Target, a bacterial Lcl C-terminal domain-containing protein: MEERFIVEKDKVVLDKQTGLMWQRGASTDRIVWKDGFEYIQKLNADNFGGYIDWRYPTKEELASLIVPDENRISGLYIDPVFEKQRNCWSSTQCEGHGHQACYADFYYGDMYVVEENYANFFVRAVRTGNGD

Starting antibody Fv: VH: EVQLVQSGAEVKKPGSSVKVSCKASGGTFSKAVISWVRQAPGQGLEWMGVIILIFGKINYAQKFQGRVTITADESTSTAYMELSSLRSEDTAVYYCARDLEFGYIILALYYWGQGTLVTVSS VL: NFMLTQPHSVSESPGKTVTISCTRSSGSTGRPNFQWYQQRPGSAPTTVIYDNSKRPSGVPDRFSGSIDSSSNSASLTISGLKTEDEADYYCQSSNLKKYTVVFGGGTKLTVL

In silico complex, binder last:
């Protein structure tokens, strides 16, 4: 069976199922939702992994990393090729009372919503892979 | 430290309404997630609904939809639960409970009020 | 929606260990969440386990919580039983997308 995830230079993960490329890690610290945009700008300015077209993932893109079975060692619903950040922001906002943004919780294995200034989560950058 | 202090016991007639208060101290009330739970004599815990102040969202248990109203007054750091069209089976101790401030919501009823006995008798 | 099932009662001697089970009637798309509450007669409930396995400050480490995601179940384990542990114990789980809360029927723990 062909492996879904291919690690490149210990920093980047190609997802062969979606054609997306991901940061293997994430932001060093948990940050408020709006600061994720600055994190992406810095990642591109630093040519992370040799690329300059990183972006803040949508909820649909981030949800694609959630797998059906938890990893037995990490206890997370994400392939162990990725670093073990539990909560990651998406760039997707929801309408409603307050300013709500969508995020992944890899411990619970689903996407959730929270007020964007209430929580601090990691940001894992994404880009469209080659030939997409 | 979060504390929840509820209003005193009430005796009500069938068909009337009751409004129970829950005054919070400690924590940040505008971020509070407060559930209301009741317990009839000799029975288990029954969830009635939640107010999620940081979202401005209120959600009711299906059983109580249409009879229960949950509100909050941020200026007094007080949540309220009003139950209308009271019946004898509404005789219970009514609790407020508050989720822990985690930076995400898990709906854990971490802090509990002391309870308010509401007796509905003819 | 789902239901939580607990044994009606359990009993054990002082100094021994007891485990109280809680089973959710339908699975979740990921990991279920569980909380445990202790209620002594005439008193409000108090939290002994939250977020599956965490203890509030002041709860002794002889209280432990665990889950089994494959069976949608949780266990509260109390070791070194004391007479003061005699109480009703409730499990609770939530739908974190719909913001709904469900309690189990409760378990009466008798310490003999």
């Amino acid at each position: 069976m062909e492996e879904r995830f291919i690690v490149e230079k210990d920093k980047v993960v190609l997802d062969k199922q979606t054609g997306l490329m991901w940061q293997r890690g994430a932001s060093t610290d948990r940050i408020v939702w709006k600061d994720g945009f600055e994190y992406i700008q810095k990642l591109n300015a630093d040519n992370f992994g040799g690329y300059i077209d990183w972006r803040y993932p949508t909820k649909e893109e981030l949800a694609s990393l959630i797998v059906p079975d938890e990893n037995r060692i990490s206890g997370l619903y994400i392939d162990p090729v990725f670093e073990k950040q539990r909560n990651c922001w998406s760039s997707t906002q929801c309408e409603g009372h307050g300013h709500q943004a969508c995020y992944a919780d890899f411990y619970y294995g689903d996407m959730y919503v929270v007020e964007e200034n209430y929580a601090n989560f990691f940001v894992r950058a994404v880009r469209t892979g080659n030939g997409d | 430290e979060v504390q929840l202090v509820q209003s005193g016991a009430e005796v009500k007639k069938p068909g009337s309404s009751v409004k129970v208060s829950c005054k919070a101290s400690g924590g940040t009330f505008s971020k509070a997630v407060i559930s209301w739970v009741r317990q009839a004599p000799g029975q288990g815990l029954e969830w009635m609904g939640v107010i999620i102040l940081i979202f401005g969202k209120i959600n009711y248990a299906q059983k109580f939809q249409g009879r229960v109203t949950i509100t909050a007054d941020e200026s007094t750091s007080t949540a309220y639960m009003e139950l209308s069209s009271l019946r004898s089976e509404d005789t219970a101790v009514y609790y407020c409970a508050r989720d822990l401030e985690f930076g995400y919501i898990i709906l854990a009823l971490y802090y509990w009020g002391q309870g308010t006995l509401v007796t509905v008798s003819s | 929606n789902f239901m939580l099932t607990q044994p009606h009662s359990v009993s054990e001697s002082p100094g021994k260990t007891v485990t109280i089970s809680c089973t959710r009637s339908s699975g979740s798309t990921g990991r279920p969440n569980f909380q445990w509450y202790q209620q002594r007669p005439g008193s409000a409930p108090t939290t002994v386990i939250y977020d599956n396995s965490k203890r509030p400050s002041g709860v002794p480490d002889r209280f432990s919580g665990s889950i089994d995601s494959s069976s949608n179940s949780a266990s509260l384990t109390i070791s070194g039983l004391k007479t003061e542990d005699e109480a009703d114990y409730y499990c609770q789980s939530s739908n974190l997308k719909k913001y709904t809360v469900v309690f189990g029927g409760g378990t009466k723990l008798t310490v003999l």

The site spans target strand residues, including D110 to E115, and nearby loops carrying E70, Y77, R86, Y107, Y108 and Y118. The light chain sits around target Y108 and D110, and the heavy chain around target E115, Y118 and F121. Residues are numbered sequentially along each chain, not by an antibody scheme. All structures and outcomes here come from computation, and none has been measured.

## Light-chain P32->I

Light-chain P32, in CDR-L1, only grazes target Y108. The variant scores far below the starting design and has no reliable pose. So slight a contact cannot explain the loss, but proline may hold the loop in shape.

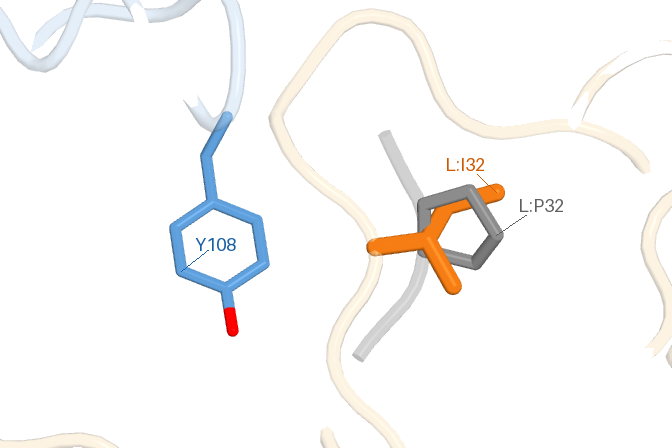
Light-chain P32->I laid onto the earlier pose, with the old side chain gray, the new one orange and target Y108 blue. Throughout, dashed lines are the polar contacts of just the one model drawn; the text counts only contacts that most of the models share.

## Light-chain T29->Y + Y99->N

Light-chain T29 hydrogen-bonds to target D110, while Y99 in CDR-L3 brushes target V113. Predicted affinity decreases sharply, and the binding mode becomes uncertain. Losing the hydrogen bond may contribute, though either change could be responsible.

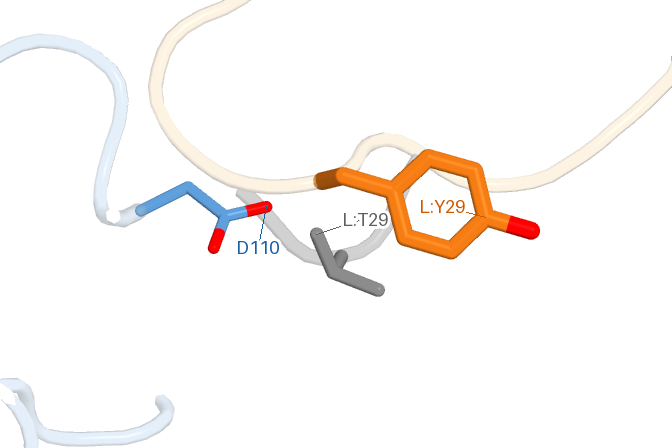
Light-chain T29->Y laid onto the earlier pose, beside target D110.

## Light-chain Y99->T

Light-chain Y99, with its marginal contact to target V113, now changes alone. The variant comes out far behind in the prediction, with no dependable pose. Both variants with a small polar residue here fare badly, so the ring may support CDR-L3 itself.

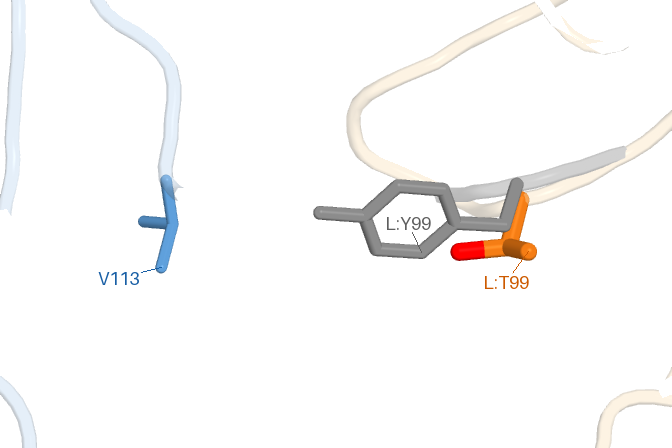
Light-chain Y99->T laid onto the earlier pose, beside target V113.

## Heavy-chain G56->Q + Y104->L

Heavy-chain G56 in CDR-H2 just reaches target H97. Y104 in CDR-H3 hydrogen-bonds to target R86 and rests against it and F121. The variant scores level with the incumbent, still the starting design, and is not kept. Glutamine lies against target H97 and leucine against target Y103 and F121. Either the lost hydrogen bond matters little or the new packing offsets it.

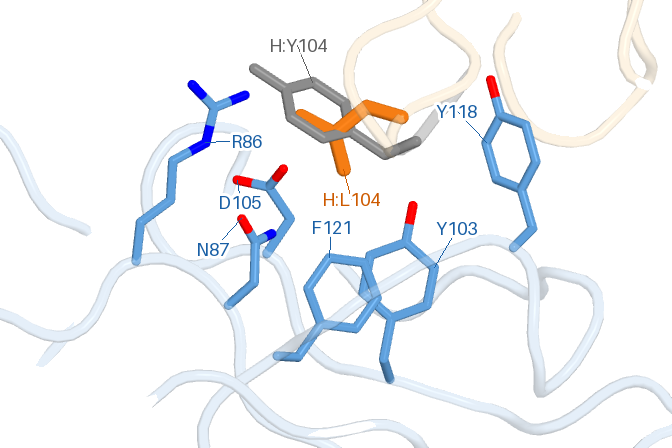
Heavy-chain Y104->L among target residues including R86, Y103 and F121.

## Heavy-chain I106->L + light-chain G30->K

Heavy-chain I106 in CDR-H3 has no consistent contact, and light-chain G30 in CDR-L1 skims target Y77, Y108 and G109. Predicted affinity increases, making this variant the incumbent.

Leucine reaches target Y108, and lysine lies along target P68, Y77 and G109. Light-chain R31 trades a backbone hydrogen bond with target Y108 for one with Y77. Light-chain K97 gains a bond to the target M111 backbone and heavy-chain F55 meets target V113, while heavy-chain Y104 stops packing against target R86. Covering more surface probably helps, but the two changes cannot be credited separately.

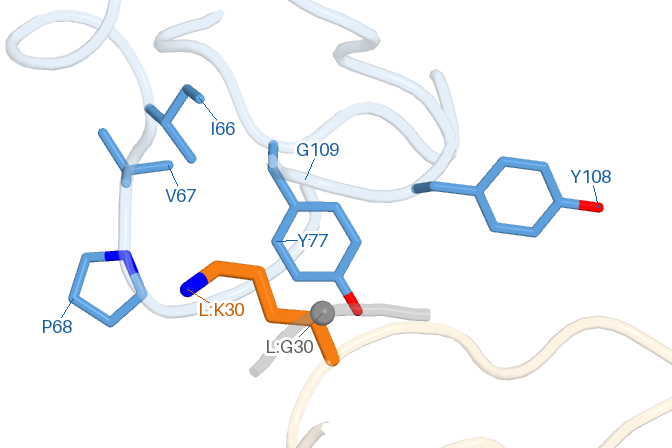
Light-chain G30->K among target residues including P68, Y77 and G109.

## Heavy-chain I54->M

Heavy-chain I54 in CDR-H2 sits against target E115 and Y118. The variant scores above the incumbent and replaces it. Methionine keeps both partners, while heavy-chain K31 gains a salt bridge to target E115 and heavy-chain F102 a backbone hydrogen bond to target Y118. A flexible, unbranched side chain may let the neighboring loops settle closer.

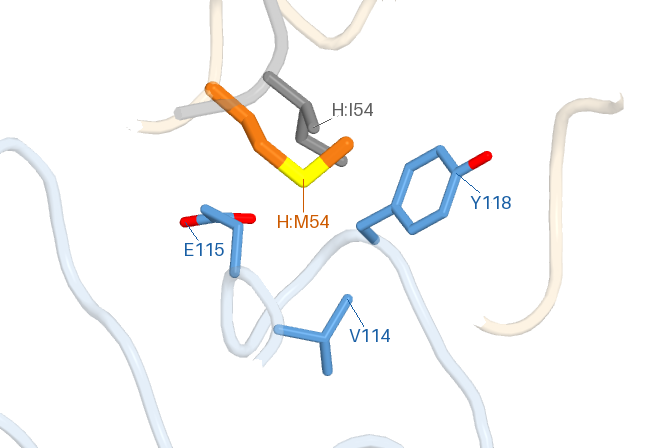
Heavy-chain I54->M with target V114, E115 and Y118.

## Heavy-chain F55->Y

Heavy-chain F55 in CDR-H2 covers target Q100, V113 and V114. Tyrosine comes out behind in the prediction. It keeps target Q100 and V114 but loses V113, and the bridge from heavy-chain K31 to target E115 disappears. The added hydroxyl may displace the ring on this largely nonpolar patch.

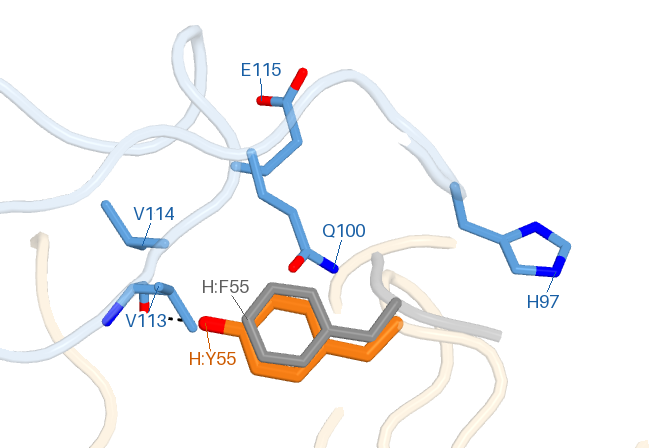
Heavy-chain F55->Y near target Q100, V113, V114 and E115.

## Light-chain N33->F

Light-chain N33 in CDR-L1 rests against target Y108. Predicted affinity decreases steeply, and no trustworthy pose emerges. There is probably too little room for a phenyl ring beside this closely surrounded tyrosine.

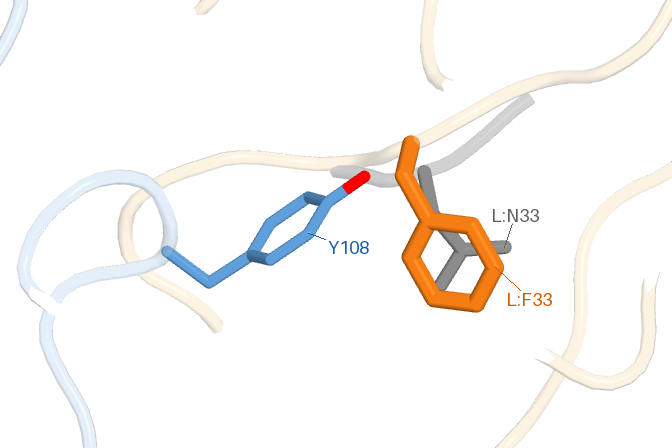
Light-chain N33->F beside target Y108.

## Heavy-chain F102->Y

Heavy-chain F102 in CDR-H3 makes a backbone hydrogen bond to target Y118. Predicted affinity is essentially unchanged, so the incumbent stays. Tyrosine only grazes target Y118, suggesting that neither the hydroxyl nor that bond counts for much.

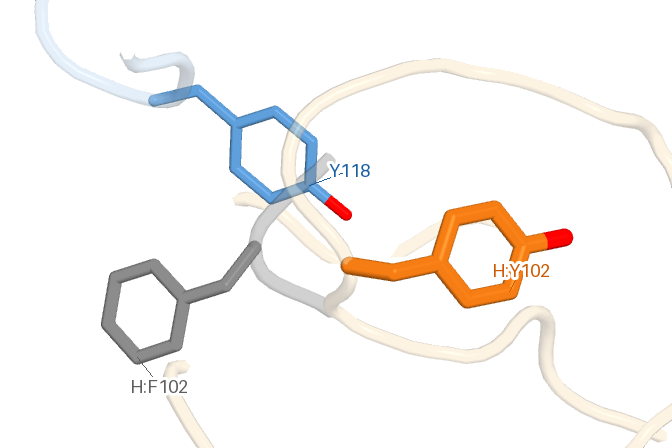
Heavy-chain F102->Y beside target Y118.

## Light-chain R31->F

Light-chain R31 in CDR-L1 forms a salt bridge with target E70, makes backbone-mediated hydrogen bonds with target G75, Y77 and Y107, and lies against target Y77, Y107 and Y108. The variant scores far below the incumbent and cannot be placed reliably. Phenylalanine offers neither charge nor side-chain hydrogen-bond donors, which this network likely needs.

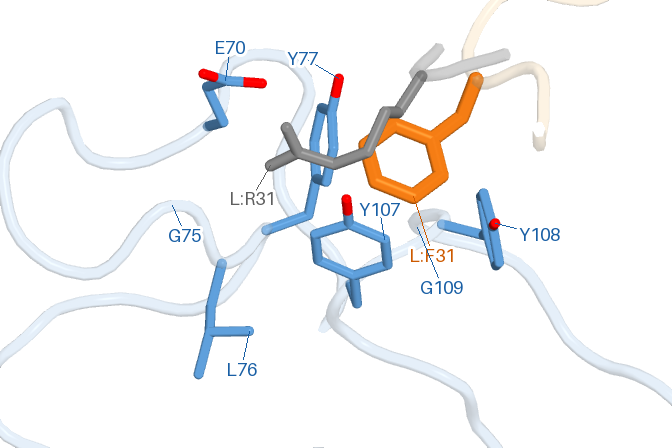
Light-chain R31->F laid onto the earlier pose, near target E70, G75, Y77, Y107 and Y108.

## Light-chain D51->I

In the incumbent, light-chain D51 in CDR-L2 pairs with target R86 and both touches and hydrogen-bonds to target Y108. Isoleucine comes out far behind in the prediction, leaving the pose unresolved. The likely cause is that a hydrocarbon side chain can replace neither polar interaction.

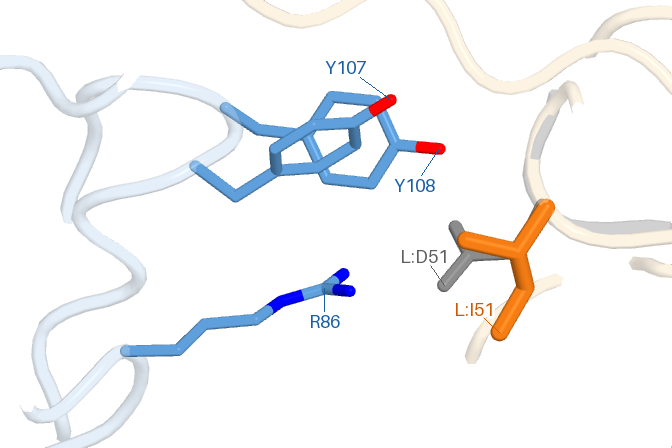
Light-chain D51->I laid onto the earlier pose, with target R86, Y107 and Y108.

## Heavy-chain F55->H + light-chain K30->E

Heavy-chain F55 contacts target Q100, V113 and V114, and light-chain K30 contacts target P68, Y77 and G109. Predicted affinity decreases greatly, with no credible pose. Histidine may be too polar for the valines, and glutamate may be repelled by target E70 or D110, but neither change is tested alone.

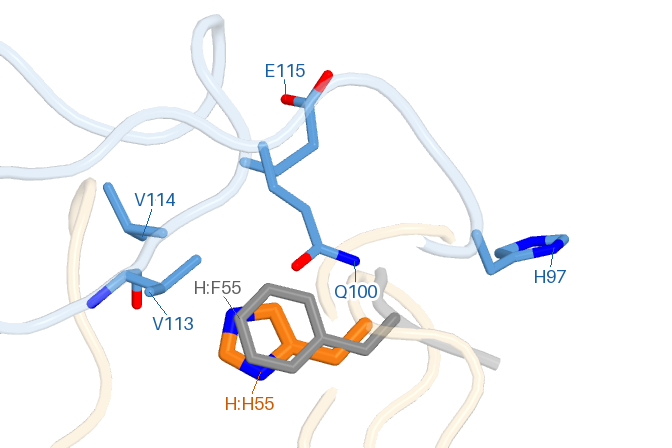
Heavy-chain F55->H laid onto the earlier pose, near target Q100, V113 and V114.

## Light-chain L96->R

Light-chain L96 in CDR-L3 leans on target Y112. The variant comes out ahead in the prediction and is carried forward. Arginine retains that contact, adds packing against target Y108, hydrogen-bonds to target Y103 and forms a salt bridge with target D105. These gains appear to outweigh its closeness to the positive target R86 and the loss of the bond between heavy-chain F102 and target Y118.

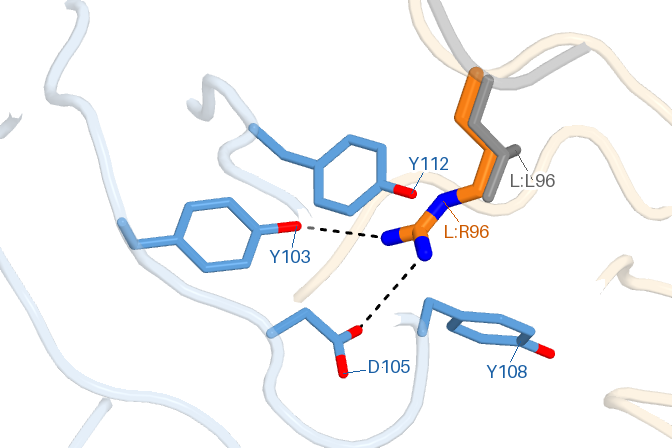
Light-chain L96->R with target Y103, D105, Y108 and Y112.

## Light-chain S53->G

Light-chain S53 in CDR-L2 makes no lasting target contact. The variant scores about even with the incumbent and is not adopted. Glycine makes none either, consistent with a position outside the interface.

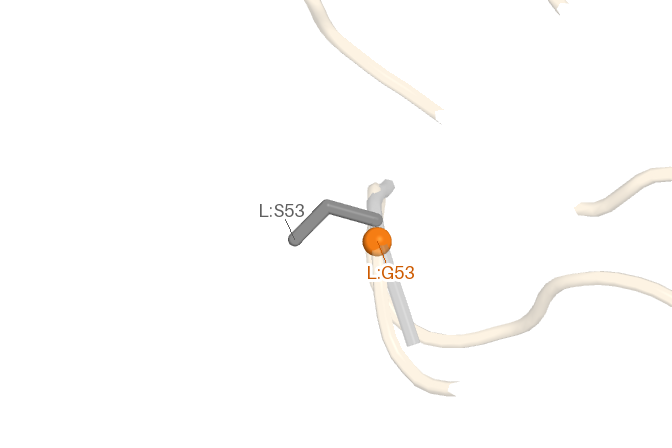
Light-chain S53->G, with no target residue close enough to draw.

## Light-chain K97->Y

Light-chain K97 in CDR-L3 forms a salt bridge with target D110, hydrogen-bonds to the target M111 backbone and rests on target Y112. Predicted affinity decreases. Tyrosine touches target D110 and Y112 and hydrogen-bonds to D110, apparently a poor substitute for the charge pair and backbone bond. Heavy-chain K31 also loses its bridge to target E115, and light-chain R96 its contact with target Y108.

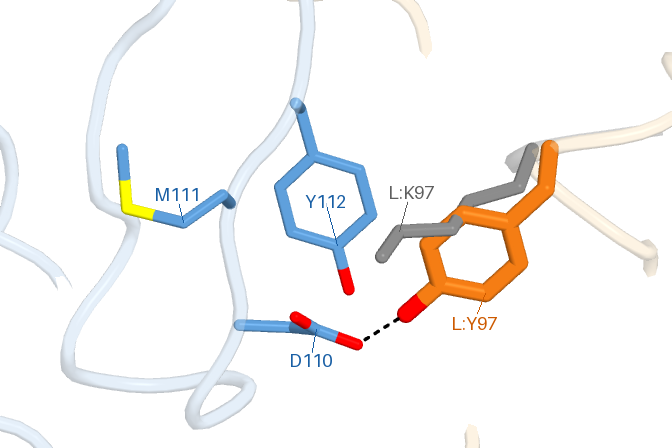
Light-chain K97->Y with target D110, M111 and Y112.

## Heavy-chain F102->G

Heavy-chain F102 by now only brushes target Y118. The variant scores above the incumbent and takes its place. Glycine's contact is just as faint, and heavy-chain Y104 lets go of target R86, so the contacts do not explain the gain. Since tyrosine here makes little difference, removing the ring altogether may relax CDR-H3.

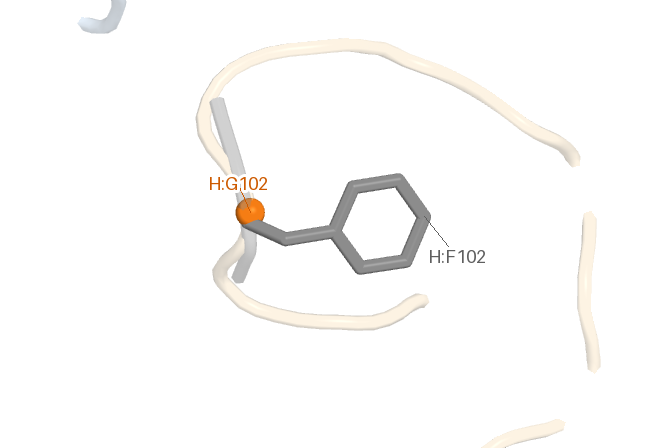
Heavy-chain F102->G, with no target residue near enough to show.

## Heavy-chain E101->R

Heavy-chain E101 in CDR-H3 has a glancing contact with target Y118. This charge reversal comes out behind in the prediction. Arginine remains at the fringe of target Y118, and heavy-chain Y104 regains its hydrogen bond and packing with target R86. The contacts give no clear reason for the drop.

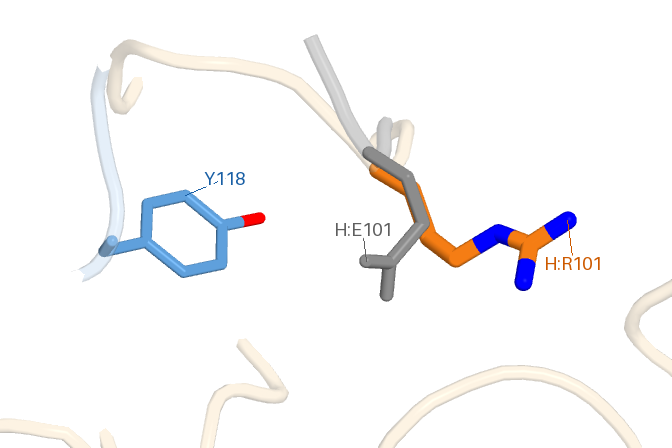
Heavy-chain E101->R beside target Y118.

## The resulting design

The best design carries heavy-chain I54->M + F102->G + I106->L and light-chain G30->K + L96->R. It scores far above the start, and its interface is predicted with confidence.

Final sequence: VH: EVQLVQSGAEVKKPGSSVKVSCKASGGTFSKAVISWVRQAPGQGLEWMGVIILMFGKINYAQKFQGRVTITADESTSTAYMELSSLRSEDTAVYYCARDLEGGYILLALYYWGQGTLVTVSS VL: NFMLTQPHSVSESPGKTVTISCTRSSGSTKRPNFQWYQQRPGSAPTTVIYDNSKRPSGVPDRFSGSIDSSSNSASLTISGLKTEDEADYYCQSSNRKKYTVVFGGGTKLTVL

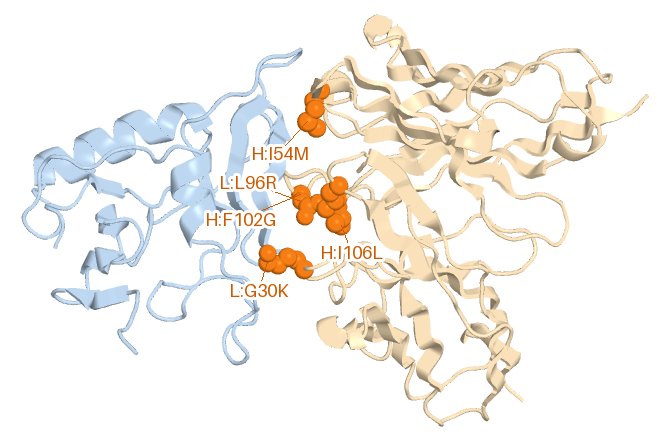
The whole final complex, with the target pale blue, the binder pale orange and side chains that differ from the start as orange spheres.

## What this target wants

The predictions favor charged light-chain residues that pair with the target's charges while lying against its tyrosines: R31 with target E70, D51 with target R86, R96 with target D105 and K97 with target D110. Light-chain K30 and heavy-chain L106, favored as a pair, extend the packing around target Y77 and Y108.

On the heavy chain, the predictions favor flexible M54 against target E115 and Y118, nonpolar F55 over target V113 and V114, and glycine at 102. The hydrogen bond from heavy-chain Y104 to target R86 appears dispensable.

They disfavor uncharged replacements for the light-chain salt bridges, a bulky ring at light-chain 33, a more polar ring at heavy-chain 55 and arginine at heavy-chain 101. They also favor leaving light-chain P32 and Y99 in place, although both hardly touch the target.